# Reading the interface of a minibinder against ribosomal protein uL22

The target is the bacterial large ribosomal subunit protein uL22: MEAKAIAKGLRLSPIRARLVADMIRGKSVQEALTILNNVNNKSARLTKKVLDSAIANAVNNNGADAATLYVKEARVDAGPVMKRHFFDSRSHIGHRDHRTSHIVIVVATKN

The starting design is a 68-residue minibinder: SAEAYARDDKRLMRIMRAVDRRLAKEFGMALEAVKVKLVLDMSWFPPEDDLNPDPEEVYRRAKAVIQQ

Structure prediction before any mutation:
Amino acid sequence: MEAKAIAKGLRLSPIRARLVADMIRGKSVQEALTILNNVNNKSARLTKKVLDSAIANAVNNNGADAATLYVKEARVDAGPVMKRHFFDSRSHIGHRDHRTSHIVIVVATKN
Amino acid sequence: SAEAYARDDKRLMRIMRAVDRRLAKEFGMALEAVKVKLVLDMSWFPPEDDLNPDPEEVYRRAKAVIQQ
Repeated sequence: MEAKAIAKGLRLSPIRARLVADMIRGKSVQEALTILNNVNNKSARLTKKVLDSAIANAVNNNGADAATLYVKEARVDAGPVMKRHFFDSRSHIGHRDHRTSHIVIVVATKN
Repeated sequence: SAEAYARDDKRLMRIMRAVDRRLAKEFGMALEAVKVKLVLDMSWFPPEDDLNPDPEEVYRRAKAVIQQ
């Protein structure tokens, strides 16, 4: 049994997000949540939201027991680079590129 | 451009792998233990707008985290 959650277009550095995702891959969902709760940054908070969604999909939609779930896949893909323009009271106009990430989490029951 | 960011990401990943291995050897730690410490406190990580970080500066900052 598997369940997936995806968050696309997150305003996150793909590399920072990958460091967090790598830490939870293969862990039970309980261990993964403990790790994410102890990492105090935006990447961990957003990764936890995606993990929570995957767990909820497994439990609510597929009838899984959360105690049996593990993180089968935790992957971060680089998303579109967003170009931002801003205007400020006749200030100098600049371009700022913003990195985005897609976070994919698959939870599954152990066989 | 997307290609430039992809090249910068690869370079940064190479730097980080080298730093992890160097610290693991230097402190006699398992590679995974180094990675855990550096994820728990990411103060060593280059600013998001620094696409060409100095490898020795990354090492120095990461070493400071390990020594805390």

The site centres on a helical surface where target I15, L19, M23 and V39 form a nonpolar patch, bordered by charged R16, R18, D22 and K27. Nearby strands supply target V81, D97 and R99. The binder meets this surface with two helices and a loop.

Every structure and outcome here comes from prediction, and none from experiment. Edits are always to the binder, and each variant is compared with the reference, the best design so far.

## M16→I

Binder M16, in helix 1, lies against target I15 and L19. What happens when a shorter, branched side chain replaces it?

Result: Predicted affinity rises sharply, and this variant becomes the reference. I16 touches only target L19, while binder M13 also reaches L19 and binder E32 pairs with target K27. The more compact isoleucine may let both helices settle better.

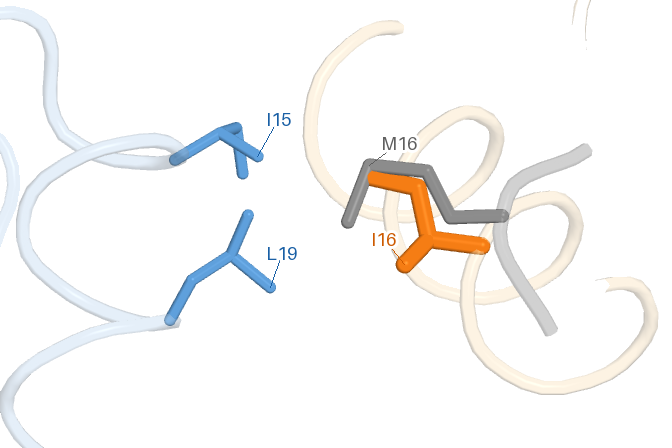
M16→I is shown beside target I15 and L19, with the old side chain gray, the new one orange and target residues blue. Each close-up shows one of several predicted models, with close polar atoms joined by dashes; only those that persist from model to model count as bonds in the text.

## L40→M

Binder L40, in helix 2, rests on target V39. How does a more flexible methionine compare?

Result: Predicted affinity is essentially unchanged, so L40 stays. M40 only grazes target N38 and V39, suggesting that close contact here matters little.

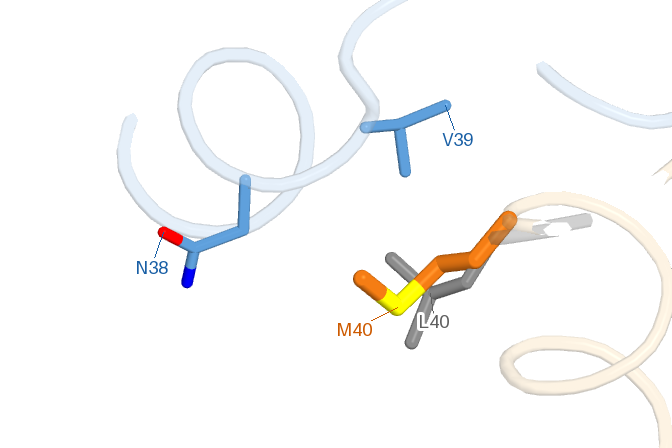
L40→M is shown with target N38 and V39.

## D8→R

Binder D8, in helix 1, has no lasting contact with the target. What does reversing its charge do?

Result: The predicted effect is positive, and R8 joins the reference. It sits near the similarly charged target R99, so its own contacts do not explain the gain. Elsewhere, binder E48 gains a hydrogen bond to target S13, while binder E32 and F45 part from target K27 and L19, respectively.

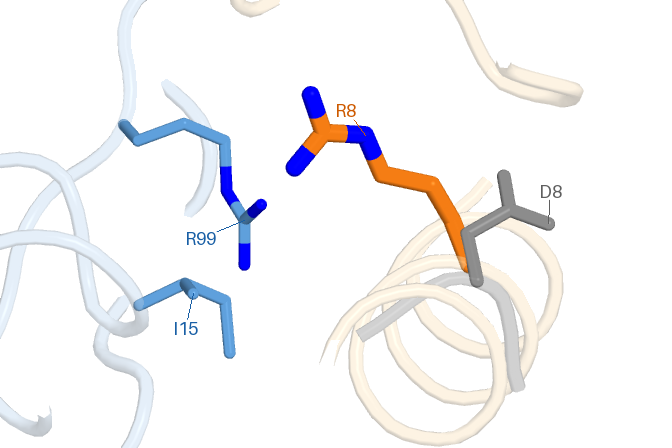
D8→R appears beside target I15 and R99.

## Y5→A

Binder Y5, in helix 1, lies across target V81, D97 and R99 and hydrogen-bonds to D97. What follows from trimming it to alanine?

Result: Predicted affinity falls steeply, and Y5 stays. A5 merely brushes target R99, although binder M42 gains contact with target L19. The tyrosine probably anchors helix 1 to the target's strands.

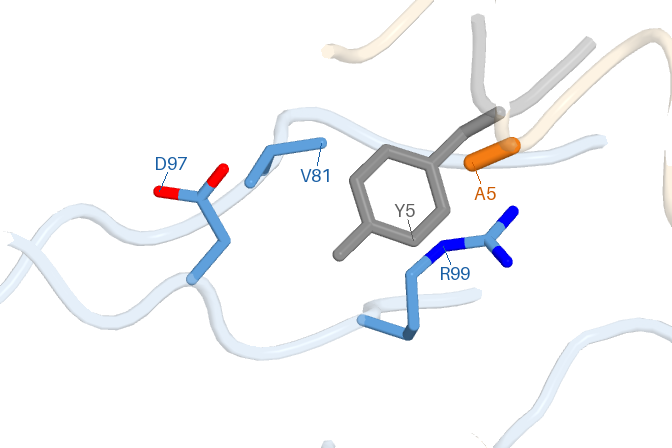
Y5→A is drawn with target V81, D97 and R99.

## I16→Y

Binder I16 sits against target L19. How does an aromatic ring fare here?

Result: This variant scores far below the reference and is dropped. Y16 still meets L19, and contacts are gained elsewhere, so the loss has no obvious source. The ring's shape may suit this spot poorly.

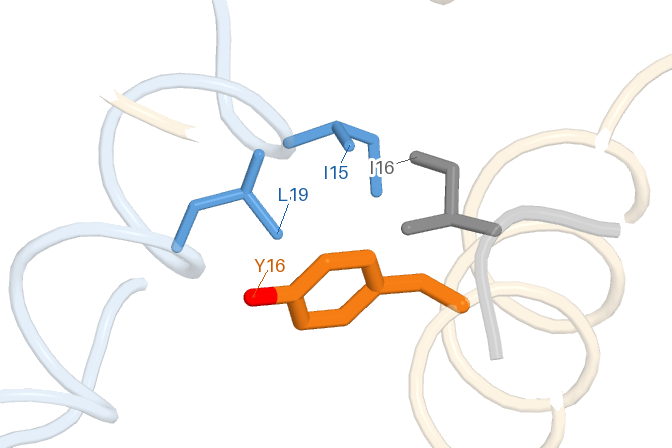
I16→Y is shown near target I15 and L19.

## V36→L/F45→L

Binder V36, in helix 2, scarcely reaches target M23, while F45, in the binder's loop, covers target I15 and R16. What if both become leucine?

Result: Predicted affinity increases, and both edits enter the reference. L36 now rests on M23, and L45 adds target L19 to its contacts. Binder M13, E32 and M42 also engage target R18, K27 and L19, respectively. Leucine plausibly fits the nonpolar patch better, but neither edit can be credited alone.

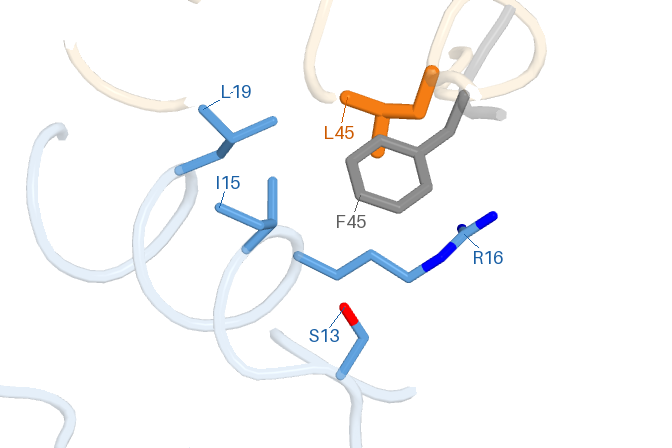
F45→L appears among target S13, I15, R16 and L19.

## L36→F/E48→D

Binder L36 contacts target M23. In the binder's loop, E48 hydrogen-bonds to target S13 and forms a salt bridge with target R99. What comes of enlarging the first and shortening the second?

Result: The variant scores level with the reference, which stands. F36 adds target V39, D48 keeps the hydrogen bond without the salt bridge, and binder M42 leaves target L19. These changes may cancel, or each may be small.

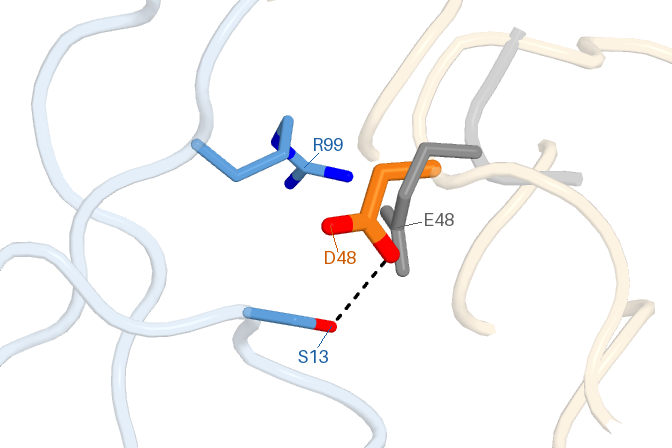
E48→D is shown with target S13 and R99.

## M42→E

Binder M42, in the loop, leans on target R16 and L19. What does an acid do beside that arginine?

Result: Predicted affinity holds steady, so M42 remains. E42 keeps both contacts and forms a salt bridge with R16, while binder L45 loses target I15. That loss, or the cost of taking a charge out of water, may offset the bridge.

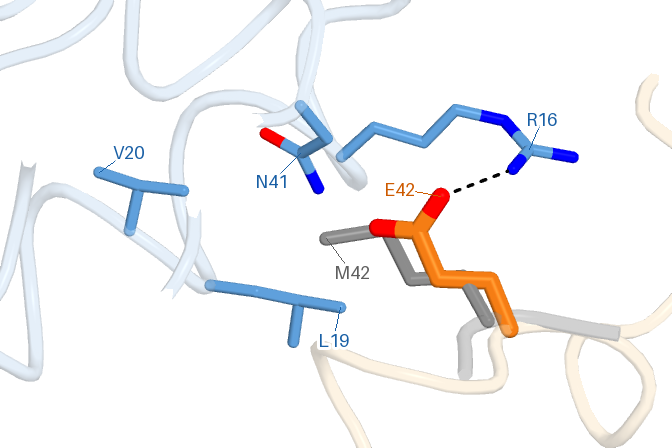
M42→E is drawn with target R16, L19, V20 and N41.

## V39→L

Binder V39, in helix 2, nestles among target L19, M23 and V39, with a backbone hydrogen bond to target N41. Does an extra carbon matter?

Result: The predicted effect is neutral, and the valine stays. L39 also reaches target V20, but the hydrogen bond disappears and binder M42 loses target L19, perhaps an even trade.

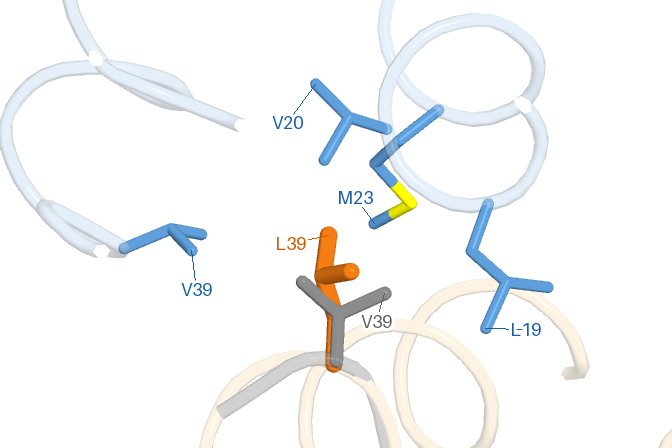
V39→L appears among target L19, V20, M23 and V39.

## L12→W/I16→D

In helix 1, binder L12 touches target I15, and I16 touches target L19. How do a large ring and a small acid fare in their places?

Result: The pair is predicted to bind worse and is dropped. W12 still meets I15, but binder D9 and M13 lose it. D16 gives up L19 and lies near the negative target D22. Repulsion is a plausible cause, though the two edits are not separated.

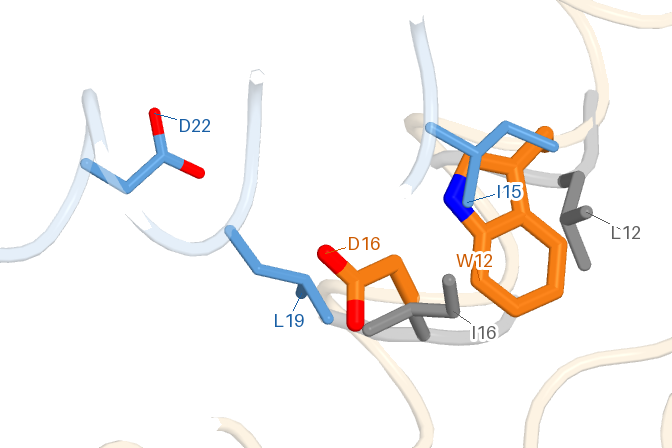
L12→W/I16→D is shown with target I15, L19 and D22.

## R17→K/E48→D

Binder R17, in helix 1, forms a salt bridge with target D22, as binder E48 does with target R99. What if both keep their charge but lose some reach?

Result: Predicted affinity hardly moves, and the reference stands. Both bridges vanish, though D48 still touches target S13 and R99. These ion pairs appear to contribute little.

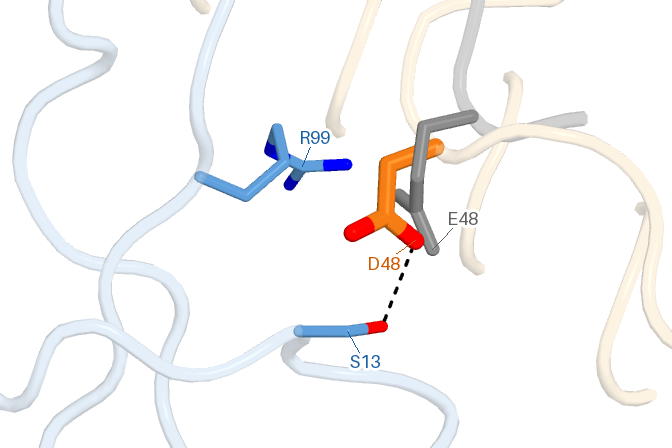
E48→D is drawn beside target S13 and R99.

## L12→D

Binder L12 lies on target I15. What is the effect of aspartate here?

Result: Predicted affinity decreases, so L12 stays. D12 hardly reaches I15, and binder E48 loses its hydrogen bond to target S13. A short, charged side chain is probably poor cover for an isoleucine.

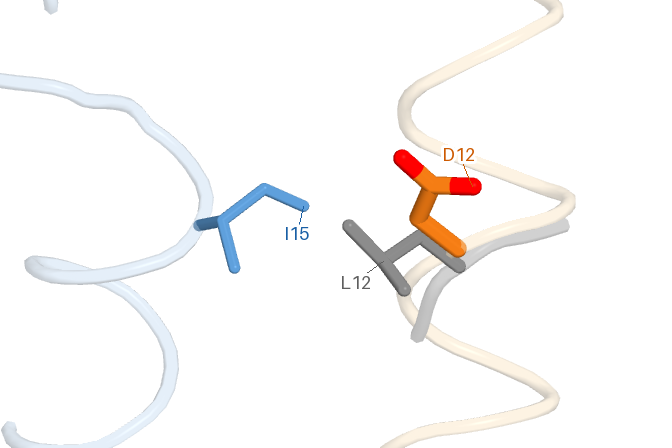
L12→D appears next to target I15.

## E32→W

Binder E32, in helix 2, pairs with target K27. How does tryptophan compare with this acid?

Result: The two designs score about the same, and E32 stays. W32 replaces the salt bridge with packing against target M23, K27 and I35, apparently of similar worth.

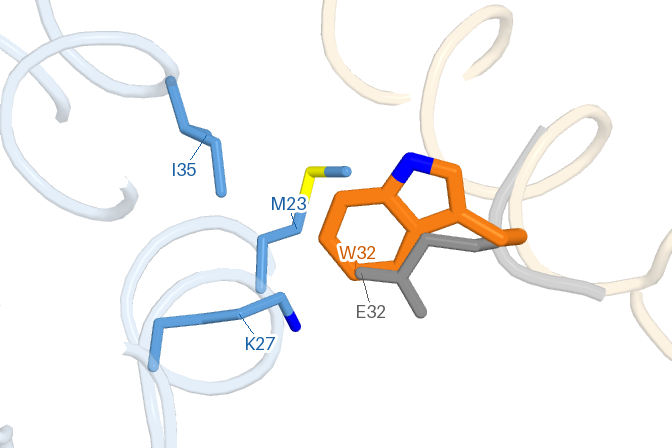
E32→W is shown with target M23, K27 and I35.

## I16→W

Binder I16 contacts target L19. What happens with the largest side chain in its place?

Result: The predicted effect is negative, and I16 stays. W16 touches target L19 and D22, and binder D9 gains a salt bridge to target R18. Both rings tried here trail isoleucine, but tyrosine costs more, so shape probably matters beyond size alone.

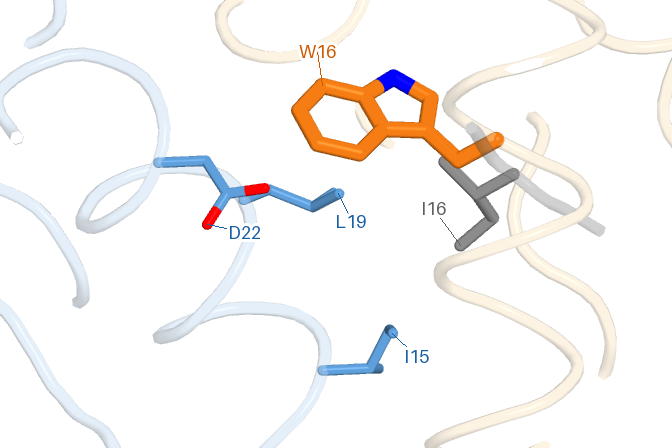
I16→W is drawn with target I15, L19 and D22.

## L45→K

Binder L45 sits among target I15, R16 and L19. What does lysine do in this setting?

Result: The variant is predicted to bind far worse and is dropped. It cannot be placed reliably on the target, so its contacts are unknown. A positive charge between nonpolar residues and an arginine is likely unfavorable.

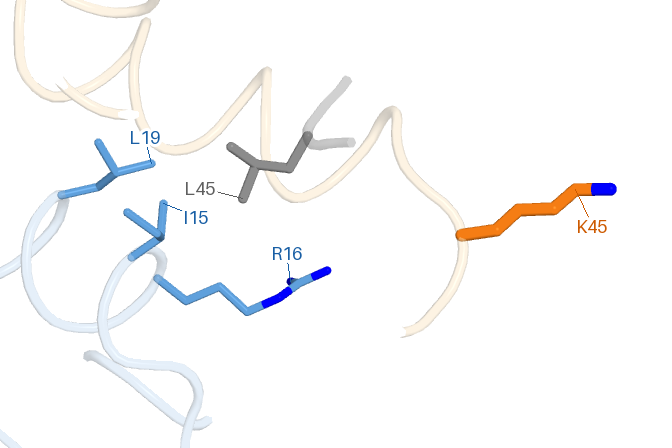
L45→K is overlaid on the reference's pose beside target I15, R16 and L19.

## D9→K

Binder D9, in helix 1, touches target I15 and forms a salt bridge with target R99. What follows from reversing this charge?

Result: Predicted affinity falls, so D9 remains. K9 keeps I15 but loses the bridge, and binder Y5 loses its hydrogen bond to target D97. The acid may help hold helix 1 against the strands.

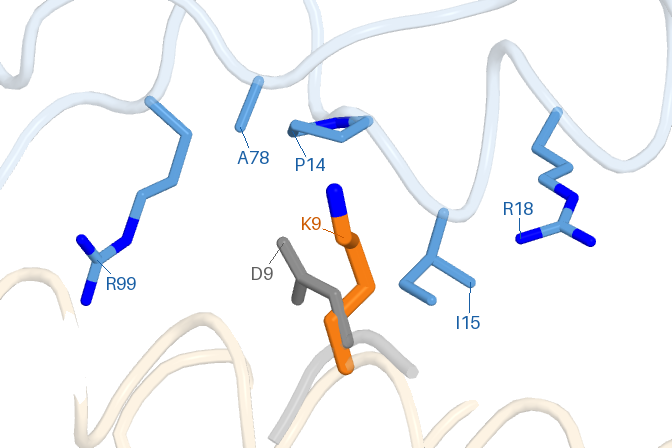
D9→K appears with target P14, I15, R18, A78 and R99.

## Y5→F/L12→Y

Binder Y5 rests on target V81 and R99 and hydrogen-bonds to target D97, while binder L12 meets target I15. What if the first sheds its hydroxyl and the second becomes aromatic?

Result: This variant scores below the reference and is set aside. Both positions keep their packing partners, but the bond to D97 is gone and binder L45 loses I15. The missing hydroxyl, the bulkier Y12 or both could be responsible.

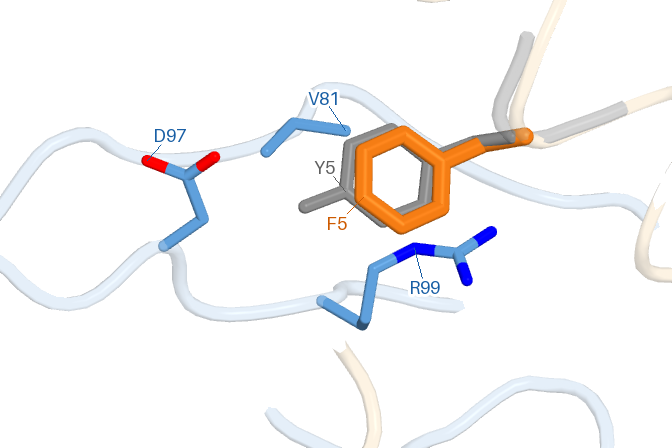
Y5→F is shown against target V81, D97 and R99.

## E32→I/L36→V

Binder E32 pairs with target K27, and binder L36 rests on target M23. How do two β-branched side chains fare in helix 2?

Result: The predicted effect is negligible, and the reference stands. I32 trades the salt bridge for target M23 and I35, while V36 still reaches M23. This stretch seems to accept varied side chains.

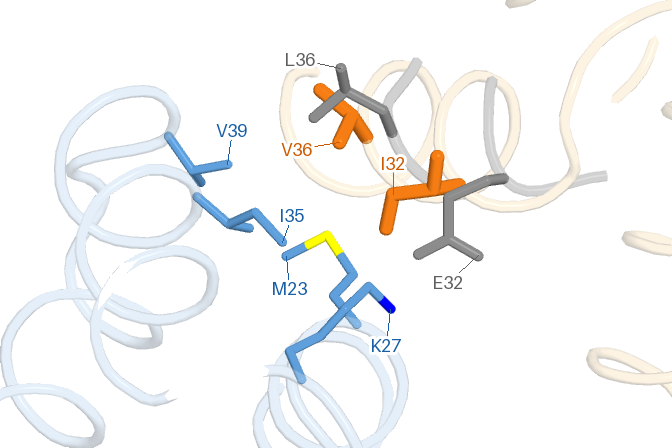
E32→I/L36→V is drawn with target M23, K27, I35 and V39.

## K35→V

Binder K35, in helix 2, only skims target M23. Does a nonpolar replacement make a difference?

Result: Predicted affinity stays about level, and K35 is kept. V35 makes firmer contact with M23, which may already be adequately covered by binder L36 and V39.

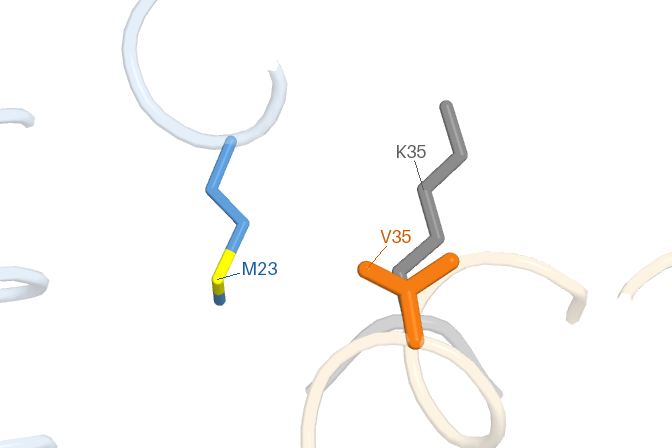
K35→V appears beside target M23.

## D8→R/M16→I/V36→L/F45→L

The best design carries these four edits and is predicted to bind far better than the start, with a confidently modelled interface: SAEAYARRDKRLMRIIRAVDRRLAKEFGMALEAVKLKLVLDMSWLPPEDDLNPDPEEVYRRAKAVIQQ

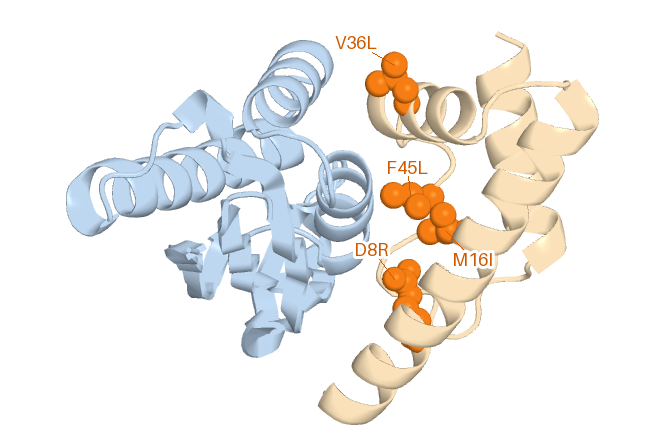
The final complex shows the target in pale blue and the binder in pale orange, with side chains that differ from the start as orange spheres.

## What does uL22 want from a binder?

The predictions favor aliphatic side chains over target I15 and L19: leucine at binder positions 12 and 45 and isoleucine at 16, supported by M13, V39, M42 and W44. At the target's strands, they favor tyrosine at binder position 5, bonded to target D97, and aspartate at 9, paired with target R99. Arginine at 8 is also preferred, for reasons the contacts leave open.

Around target M23, binder positions 32, 35, 36, 39 and 40 tolerate the nonpolar alternatives tried, and extra contact there does not reliably raise predicted affinity. The salt bridges from binder positions 17, 32 and 48 appear dispensable.

The predictions argue against aromatic rings at binder position 16, a truncated side chain at 5, a positive charge at 9, and charged residues facing the nonpolar patch from 12, 45 and probably 16.